# Computed mutational analysis of a 71-residue minibinder against a universal stress protein family member

## The target surface and the starting complex

The surface covered by the binder is mostly greasy, with charge at its margins. One helix of the target contributes Glu19, Lys22 and Leu27. A second region contributes Leu123, Phe124 and Leu126, with Val136 nearby. Between them, the strand residues Val143, Leu144 and Ile145 present an exposed edge, flanked by Met112, Pro142 and Pro147. The target is a universal stress protein family member from the Chlorobium/Pelodictyon group, and the sequence used may be a single domain of it.

Target sequence: MKLLAAIDFSELTGSVLEETAKLAKALSAETVLLHVHPPASPAFDLYPETEVIPLPAGGAALPDGRQGNGKDKLETMADKFRREGIRATGSTIEGDEVEGIVGEGRRIKADMIIVGSHGHGSLFHLLVGSVSEGVVKKAPCPVLIVPRRTS

The binder is a minibinder of 71 residues. In the starting complex its second helix lay near the target's Leu27, Met112 and Pro142. Its third strand paired with the target's edge strand through backbone hydrogen bonds from Leu64 to Ile145 and from Val66 to Val143. Its second strand faced Leu123 and Val136.

Starting binder sequence: QRWEEIIEILAKNPKLADEFSDLLDEILEAFPDDEPEITVAMDDDKLVVMIEWQDKKGDLGYILIVFKIDD

Structures and outcomes alike were computed with a structure prediction model, not measured, and real binding may differ. Each trial was compared with the template, meaning the best design up to that point.

## Trial 1: Gly61Arg

Gly61, on the binder's third strand, had no steady contact with the target. The mutation to arginine came out ahead in the prediction, and Gly61Arg was carried into the template. Arg61 formed a salt bridge with the target's Glu18 and Glu19, although it also sat close to the like-charged Arg149. The neighboring Tyr62 gained a side-chain hydrogen bond to the backbone of Gly121. Opposite charges probably account for part of the gain.

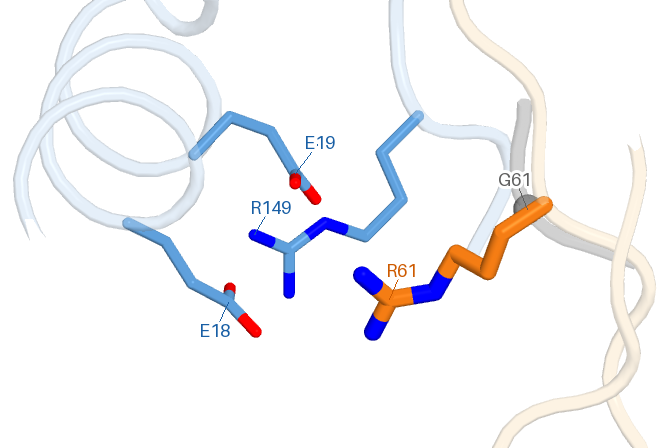
Close-up of Gly61Arg, with the old side chain in gray, the new one in orange and the target's Glu18, Glu19 and Arg149 in blue. Dashes in these pictures mark polar contacts in a single prediction; a bond that most other predictions lack is treated as absent in the text.

## Trial 2: Val48Lys/Leu64His

Val48, on the second strand, touched the target's Leu123. Leu64, on the third, touched Leu123 and Leu126 while its backbone paired with Ile145. The double mutation was predicted to destabilize the complex strongly, and the template was kept. The model settled on no reliable placement for the variant, so new contacts cannot be described. Placing two polar side chains against leucines is a likely cause, but the two mutations were not separated.

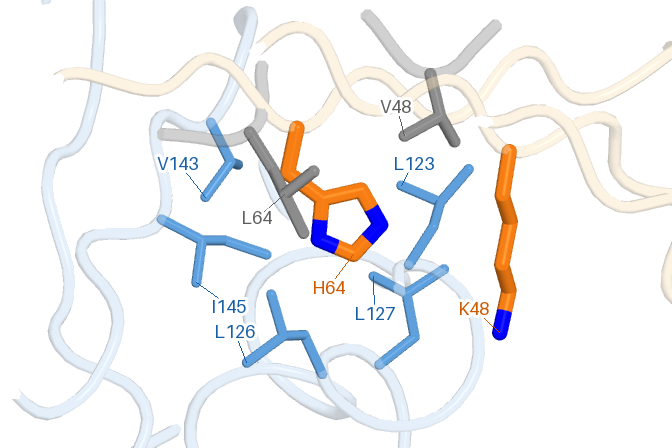
Close-up of Val48Lys/Leu64His, the variant laid onto the earlier design's pose, with the target's Leu123, Leu126, Leu127, Val143 and Ile145.

## Trial 3: Glu19Tyr

Glu19 opened the binder's contact helix and rested against the target's Pro142. Its replacement by tyrosine was computed to be highly unfavorable, so the glutamate stayed. Tyr19 held no steady contact with the target, and the binder's Leu23 also lost its contact with Pro142. The larger aromatic ring was apparently not accommodated at this end of the helix.

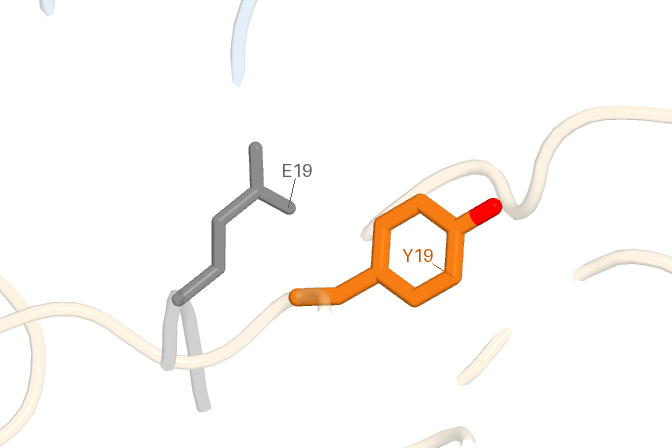
Close-up of Glu19Tyr, the old binder laid onto the new pose, where no target residue is close enough to be drawn.

## Trial 4: Ile27Val/Lys46Val

Ile27, in the contact helix, touched the target's Leu23, and Lys46, on the second strand, lay against Val136. The pair came out ahead in the prediction, and both valines entered the template. Val27 kept the contact with Leu23. Val46 made only marginal contacts with Phe124, Leu127 and Val136, while Val48 now reached Phe124 and Val66 reached Ile145. Exchanging a charged side chain for a nonpolar one beside Val136 may have helped, though the trial does not show how much each mutation contributed.

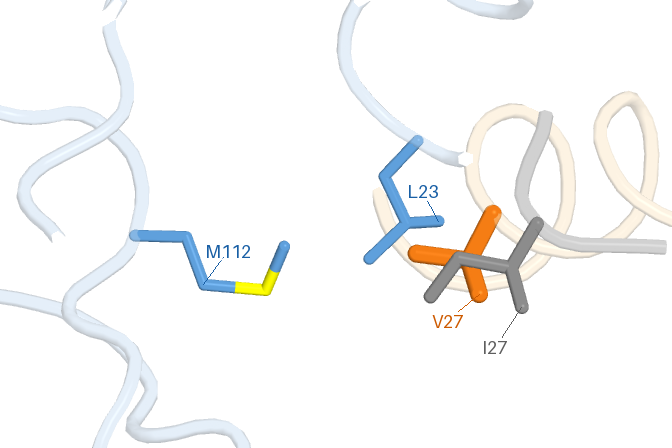
Close-up of Ile27Val, with the target's Leu23 and Met112.

## Trial 5: Lys68Ile

Lys68, near the end of the third strand, made a side-chain hydrogen bond to the backbone of the target's Lys137. With isoleucine in its place, the complex was predicted to be greatly destabilized, and the lysine was retained. Ile68 touched Val136 instead. An isoleucine side chain cannot form hydrogen bonds, and the new nonpolar contact evidently did not compensate in the model.

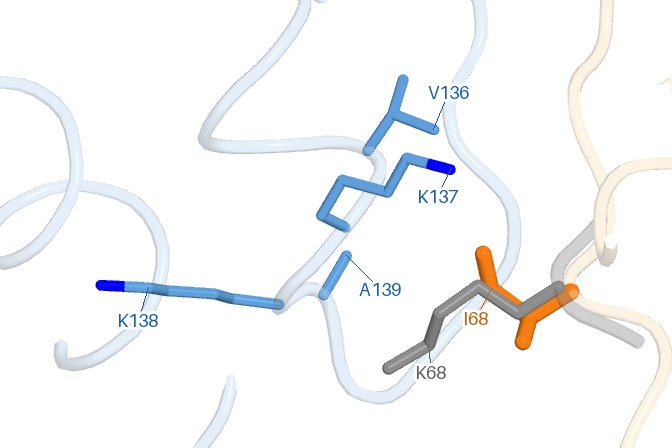
Close-up of Lys68Ile, with the target's Val136, Lys137, Lys138 and Ala139.

## Trial 6: Leu23Ala/Glu26Asp

Leu23 of the binder touched the target's Met112 and Pro142, and Glu26, one helical turn along, touched Leu27. Together the two mutations were computed to be favorable, and both passed into the template. Ala23 kept Pro142 but gave up Met112, which Val27 now contacted. Asp26 stayed on Leu27, joined there by Glu29, and Val46 settled against Phe124. Both new side chains are shorter, which may have let the helix sit differently, but neither mutation can be credited alone.

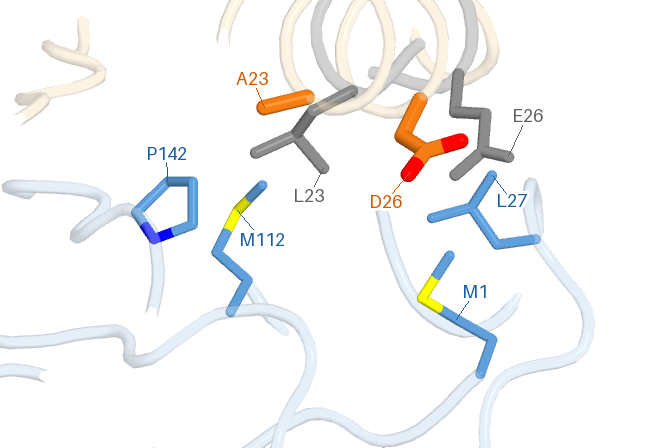
Close-up of Leu23Ala/Glu26Asp, with the target's Met1, Leu27, Met112 and Pro142.

## Trial 7: Val27Ile/Phe31Ile

Val27 now touched the target's Met112, and Phe31, in the loop after the helix, lay against Lys22. This double mutation fell far behind in the prediction, leaving the template unchanged. Ile27 in fact touched more of the target, namely Leu23, Met112 and Leu144, whereas Ile31 had no steady contact. Contacts from Glu29 to Leu27, Ala30 to Lys22 and Val46 to Phe124 disappeared. Loss of the aromatic ring beside Lys22 is one plausible cause, but the extra bulk at position 27 cannot be excluded.

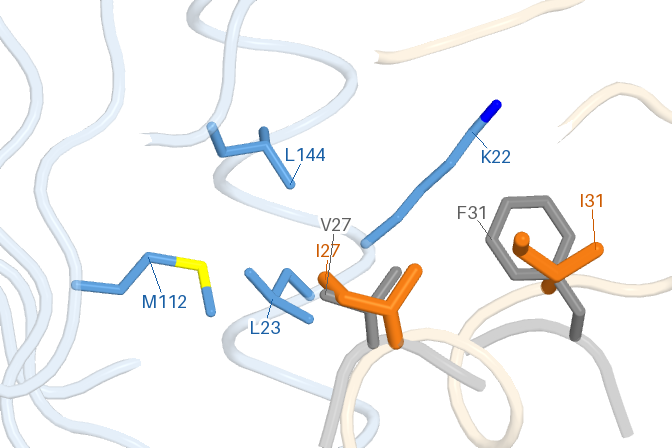
Close-up of Val27Ile/Phe31Ile, with the target's Lys22, Leu23, Met112 and Leu144.

## Trial 8: Glu19Phe

In this template the binder's Glu19 made only slight contact with the target's Pro140 and Pro142. Phenylalanine at the position was predicted to destabilize the complex by a large margin, and it was not adopted. Phe19 found no steady partner. Elsewhere, Arg61 lost its contact with Arg149, and Tyr62 lost its hydrogen bond to Gly121. As with tyrosine, a bulky ring seemed poorly suited to this site, even without the hydroxyl group.

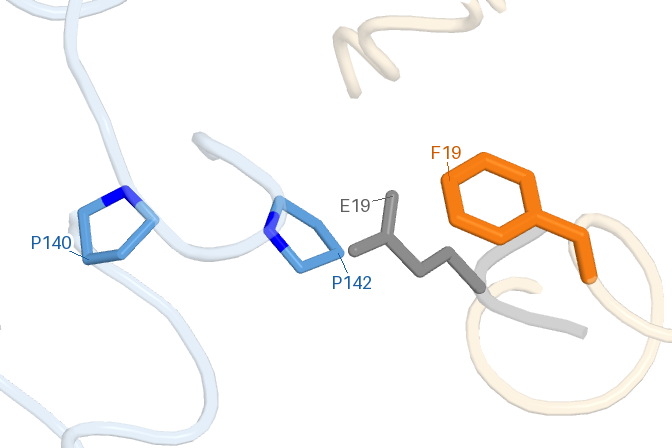
Close-up of Glu19Phe, with the target's Pro140 and Pro142.

## Trial 9: Asp26Ser/Met50Leu

Asp26 touched the target's Leu27 from the helix, and Met50 touched Leu123 from the second strand. The combination was computed to be very unfavorable, and the template stood. Both new residues kept their predecessors' contacts, so the direct contacts do not explain the result. The changes appeared elsewhere: Glu29, Ala30 and Val46 lost their contacts with Leu27, Lys22 and Phe124. Which mutation was responsible remains open.

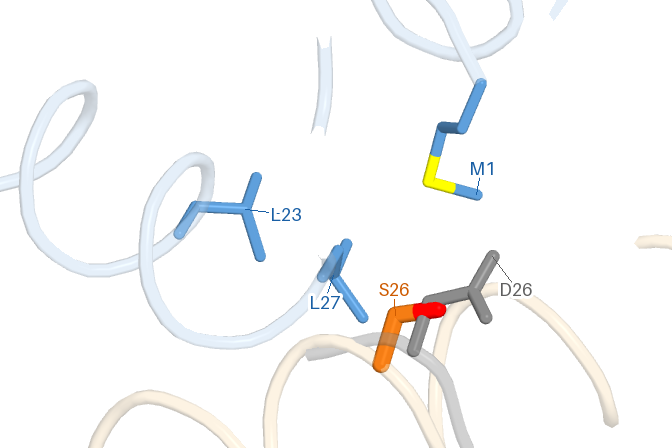
Close-up of Asp26Ser, with the target's Met1, Leu23 and Leu27.

## Trial 10: Ala30Glu/Phe67Leu

Ala30, near the end of the contact helix, lay against the target's Lys22 and Leu23, while Phe67, on the third strand, touched Pro142. The double mutant came out far behind in the prediction and was set aside. Its placement was too uncertain for any contact to be read. A larger, charged side chain beside Leu23 and the loss of an aromatic ring at Pro142 are both possible causes.

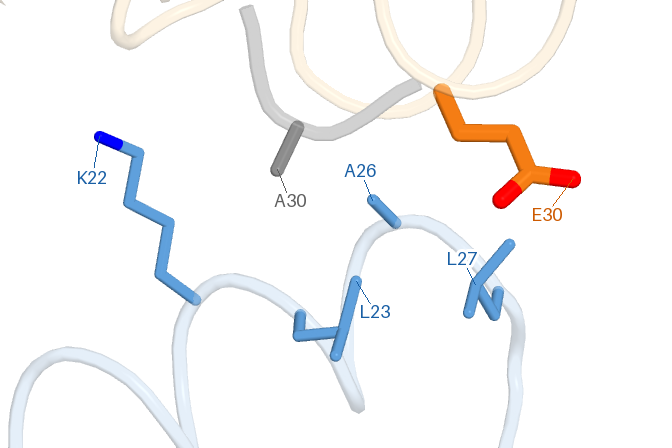
Close-up of Ala30Glu, the variant laid onto the earlier design's pose, with the target's Lys22, Leu23, Ala26 and Leu27.

## Trial 11: Ile63Val

Ile63, on the third strand, touched the target's Glu19, Leu144 and Val146. Shortening it to valine was predicted to be essentially neutral, and the isoleucine remained in the template. Val63 kept Glu19 and Leu144 but lost Val146, and Val66 lost its contact with Leu127. The two side chains are similarly nonpolar, which fits the small effect.

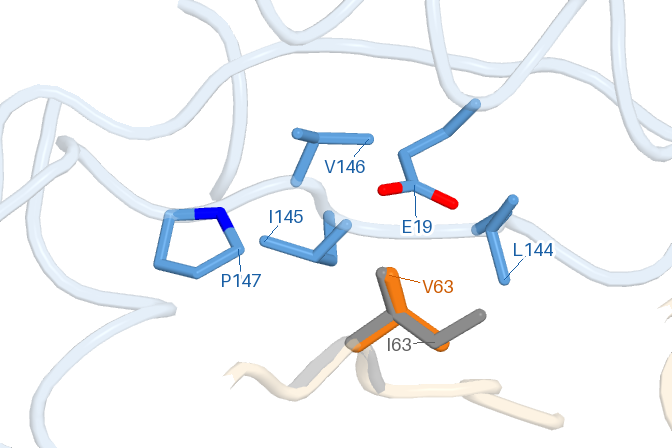
Close-up of Ile63Val, with the target's Glu19, Leu144, Ile145, Val146 and Pro147.

## Trial 12: Ala23Glu

Ala23, introduced earlier in the contact helix, touched the target's Pro142. Glutamate here was computed to be strongly unfavorable, and alanine was kept. Glu23 still touched Pro142, but the contacts of Glu29 with Leu27, Ala30 with Lys22 and Val46 with Phe124 were lost. A longer, charged side chain was probably a poor match for the nonpolar surroundings of Pro142 and Met112.

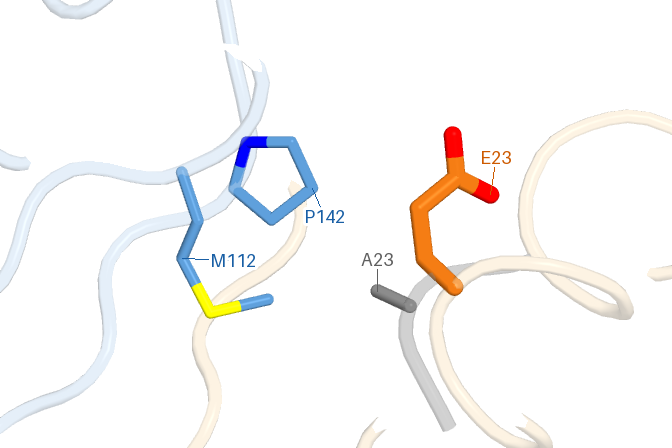
Close-up of Ala23Glu, with the target's Met112 and Pro142.

## Trial 13: Val66Leu/Lys68Glu

Val66 touched the target's Leu127 and Val136 while its backbone paired with Val143. Lys68 lay against Lys137 and made a side-chain hydrogen bond to that residue's backbone. The two mutations together were predicted to destabilize the complex severely, and neither was carried forward. No dependable pose was obtained. The reversal of charge at position 68 and the added bulk at position 66 are both candidates.

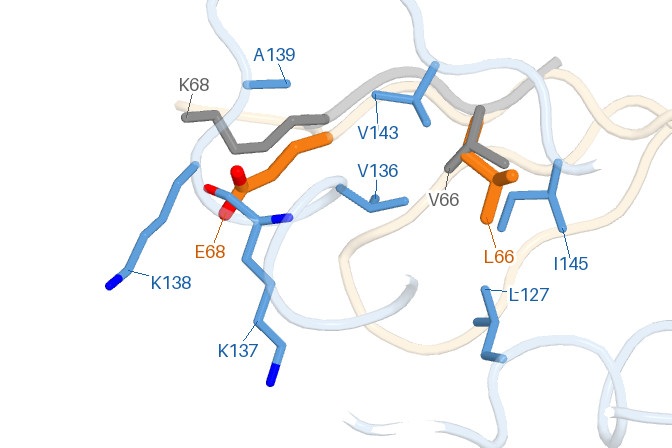
Close-up of Val66Leu/Lys68Glu, with the target's Leu127, Val136, Lys137, Lys138, Ala139, Val143 and Ile145.

## Trial 14: Glu19Arg

Glu19, in slight contact with the target's Pro140 and Pro142, was next replaced by arginine. The variant came out behind in the prediction, plainly but not drastically, and the template was retained. Arg19 held no steady contact. Val66 gained Ile145 while Leu64 lost its side-chain contact with the same residue. The loss of the light contact with the prolines, shared with the aromatic variants, may contribute.

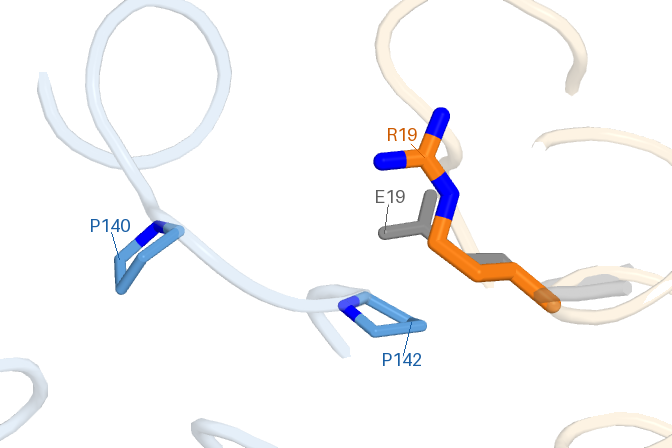
Close-up of Glu19Arg, with the target's Pro140 and Pro142.

## Trial 15: Phe31Pro

Phe31, in the loop after the contact helix, lay against the target's Lys22. Its mutation to proline was computed to be highly unfavorable, so phenylalanine stayed. The variant had no trustworthy pose. Proline lacks the aromatic ring that had covered Lys22 and also restricts the backbone, and either property could be responsible.

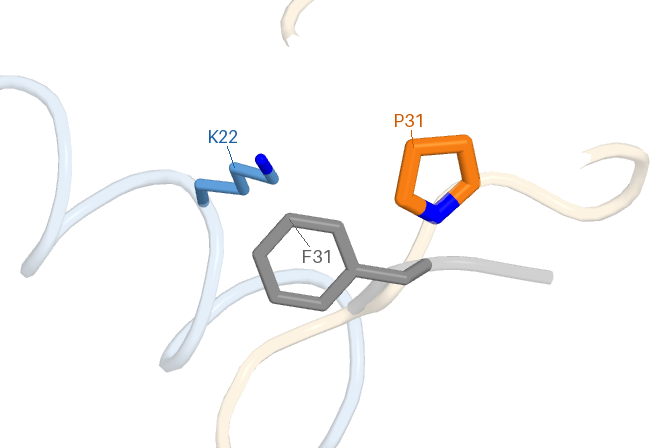
Close-up of Phe31Pro, the variant laid onto the earlier design's pose, with the target's Lys22.

## Trial 16: Trp53Asp/Val66Phe

Trp53, at the end of the second strand, touched the target's Glu19, and Val66 touched Leu127 and Val136 as well as pairing with Val143. The double mutation fell far behind in the prediction and was not adopted. Asp53 made no steady contact. Phe66 kept the strand pairing and added Ile145, yet Phe31 lost Lys22 and Tyr62 lost its hydrogen bond to Gly121. Placing an acidic residue near the target's Glu19 is a likely liability, though Val66Phe may also have contributed.

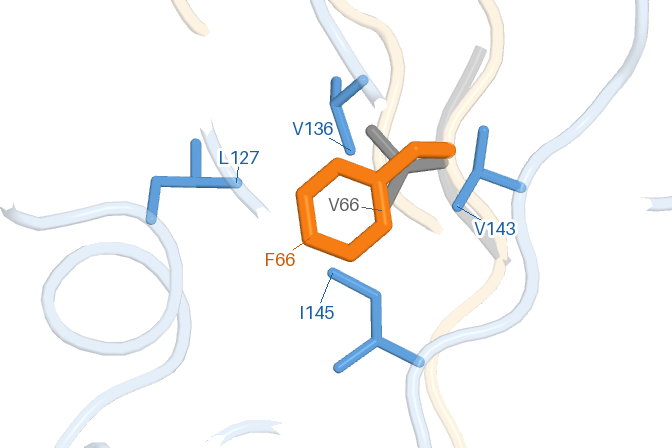
Close-up of Val66Phe, with the target's Leu127, Val136, Val143 and Ile145.

## Trial 17: Leu64Arg/Val66Glu

Leu64 touched the target's Leu123, Leu126 and Ile145, and Val66 touched Leu127 and Val136. Both also paired with the target's edge strand through their backbones. Mutating the two together was predicted to be strongly destabilizing, and the template did not change. The model gave no reliable arrangement. Two charged side chains facing a nonpolar surface offer a reasonable explanation, without separating their shares.

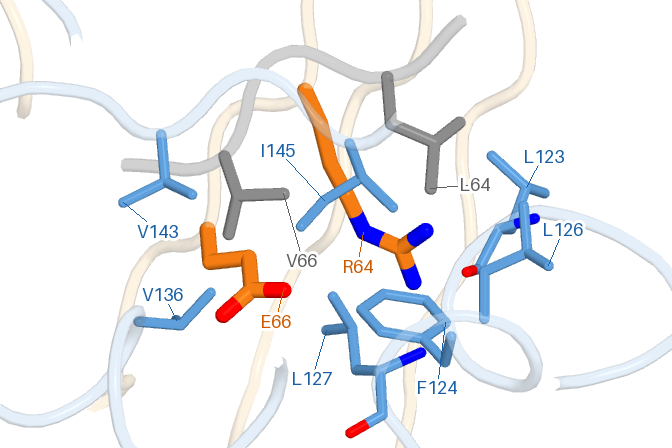
Close-up of Leu64Arg/Val66Glu, the variant laid onto the earlier design's pose, with the target's Leu123, Phe124, Leu126, Leu127, Val136, Val143 and Ile145.

## Trial 18: Glu29Lys/Ile65Leu

Glu29, in the contact helix, touched the target's Leu27, and Ile65, on the third strand, lay loosely near Pro142, Val143 and Leu144. This pair was predicted to stabilize the complex, and both mutations joined the template. Lys29 kept its contact with Leu27, while Leu65 settled against Met112 and Leu144. The firmer nonpolar contact at position 65 may have helped, but the effect of Glu29Lys was not isolated.

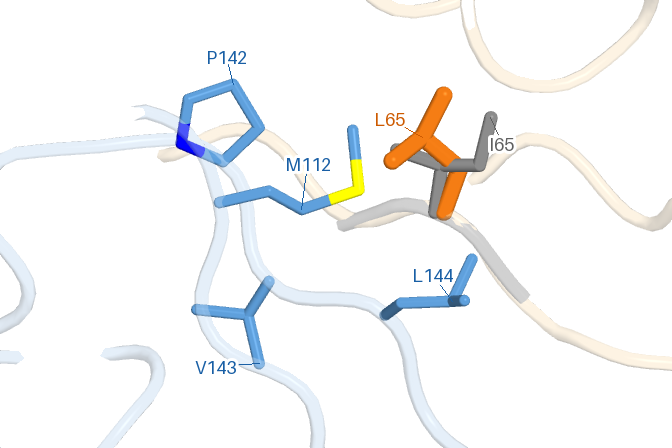
Close-up of Ile65Leu, with the target's Met112, Pro142, Val143 and Leu144.

## The final design

The template after this last trial was the best design overall, and it came out far ahead of the starting binder in the prediction. It carried Leu23Ala, Glu26Asp, Ile27Val, Glu29Lys, Lys46Val, Gly61Arg and Ile65Leu.

Final binder sequence: QRWEEIIEILAKNPKLADEFSDALDDVLKAFPDDEPEITVAMDDDVLVVMIEWQDKKGDLRYILLVFKIDD

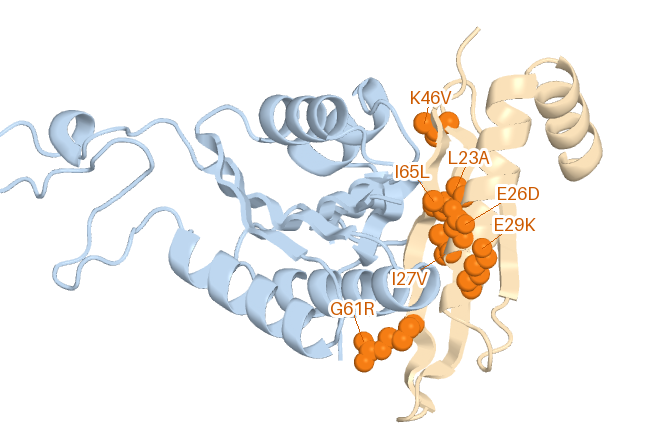
The whole final complex, with the target in pale blue, the binder in pale orange and the side chains that differ from the start as orange spheres.

## What this target wants from a binder

The predictions favor a third strand that pairs with the target's edge strand and presents nonpolar side chains. Leu64 and Val66 carried this role. Every substitution tried at either position fell far behind, but always alongside another mutation. Position 63 accepted isoleucine or valine about equally, and leucine at 65 was part of a favorable pair. Lys68 is best kept for its hydrogen bond to the backbone of Lys137: isoleucine alone was strongly unfavorable there.

On the helix, the predictions favor small residues at position 23, where glutamate failed alone, and perhaps valine at 27, where the evidence comes only from paired mutations. Glu19 should be left in place, since tyrosine, phenylalanine and arginine all came out behind, the aromatics most severely. Phe31 appears to be needed beside the target's Lys22; proline failed there alone and isoleucine failed in a pair.

On the second strand, valine at 46 suits the nonpolar patch around Phe124 and Val136, although its benefit was never isolated. Arg61 was favorable by itself, but its salt bridge to the target's Glu18 and Glu19 was absent from the final contacts, so the reason is less certain than the outcome. What the predictions most consistently disfavor is charge facing the target's leucines and valines, and bulky rings at position 19.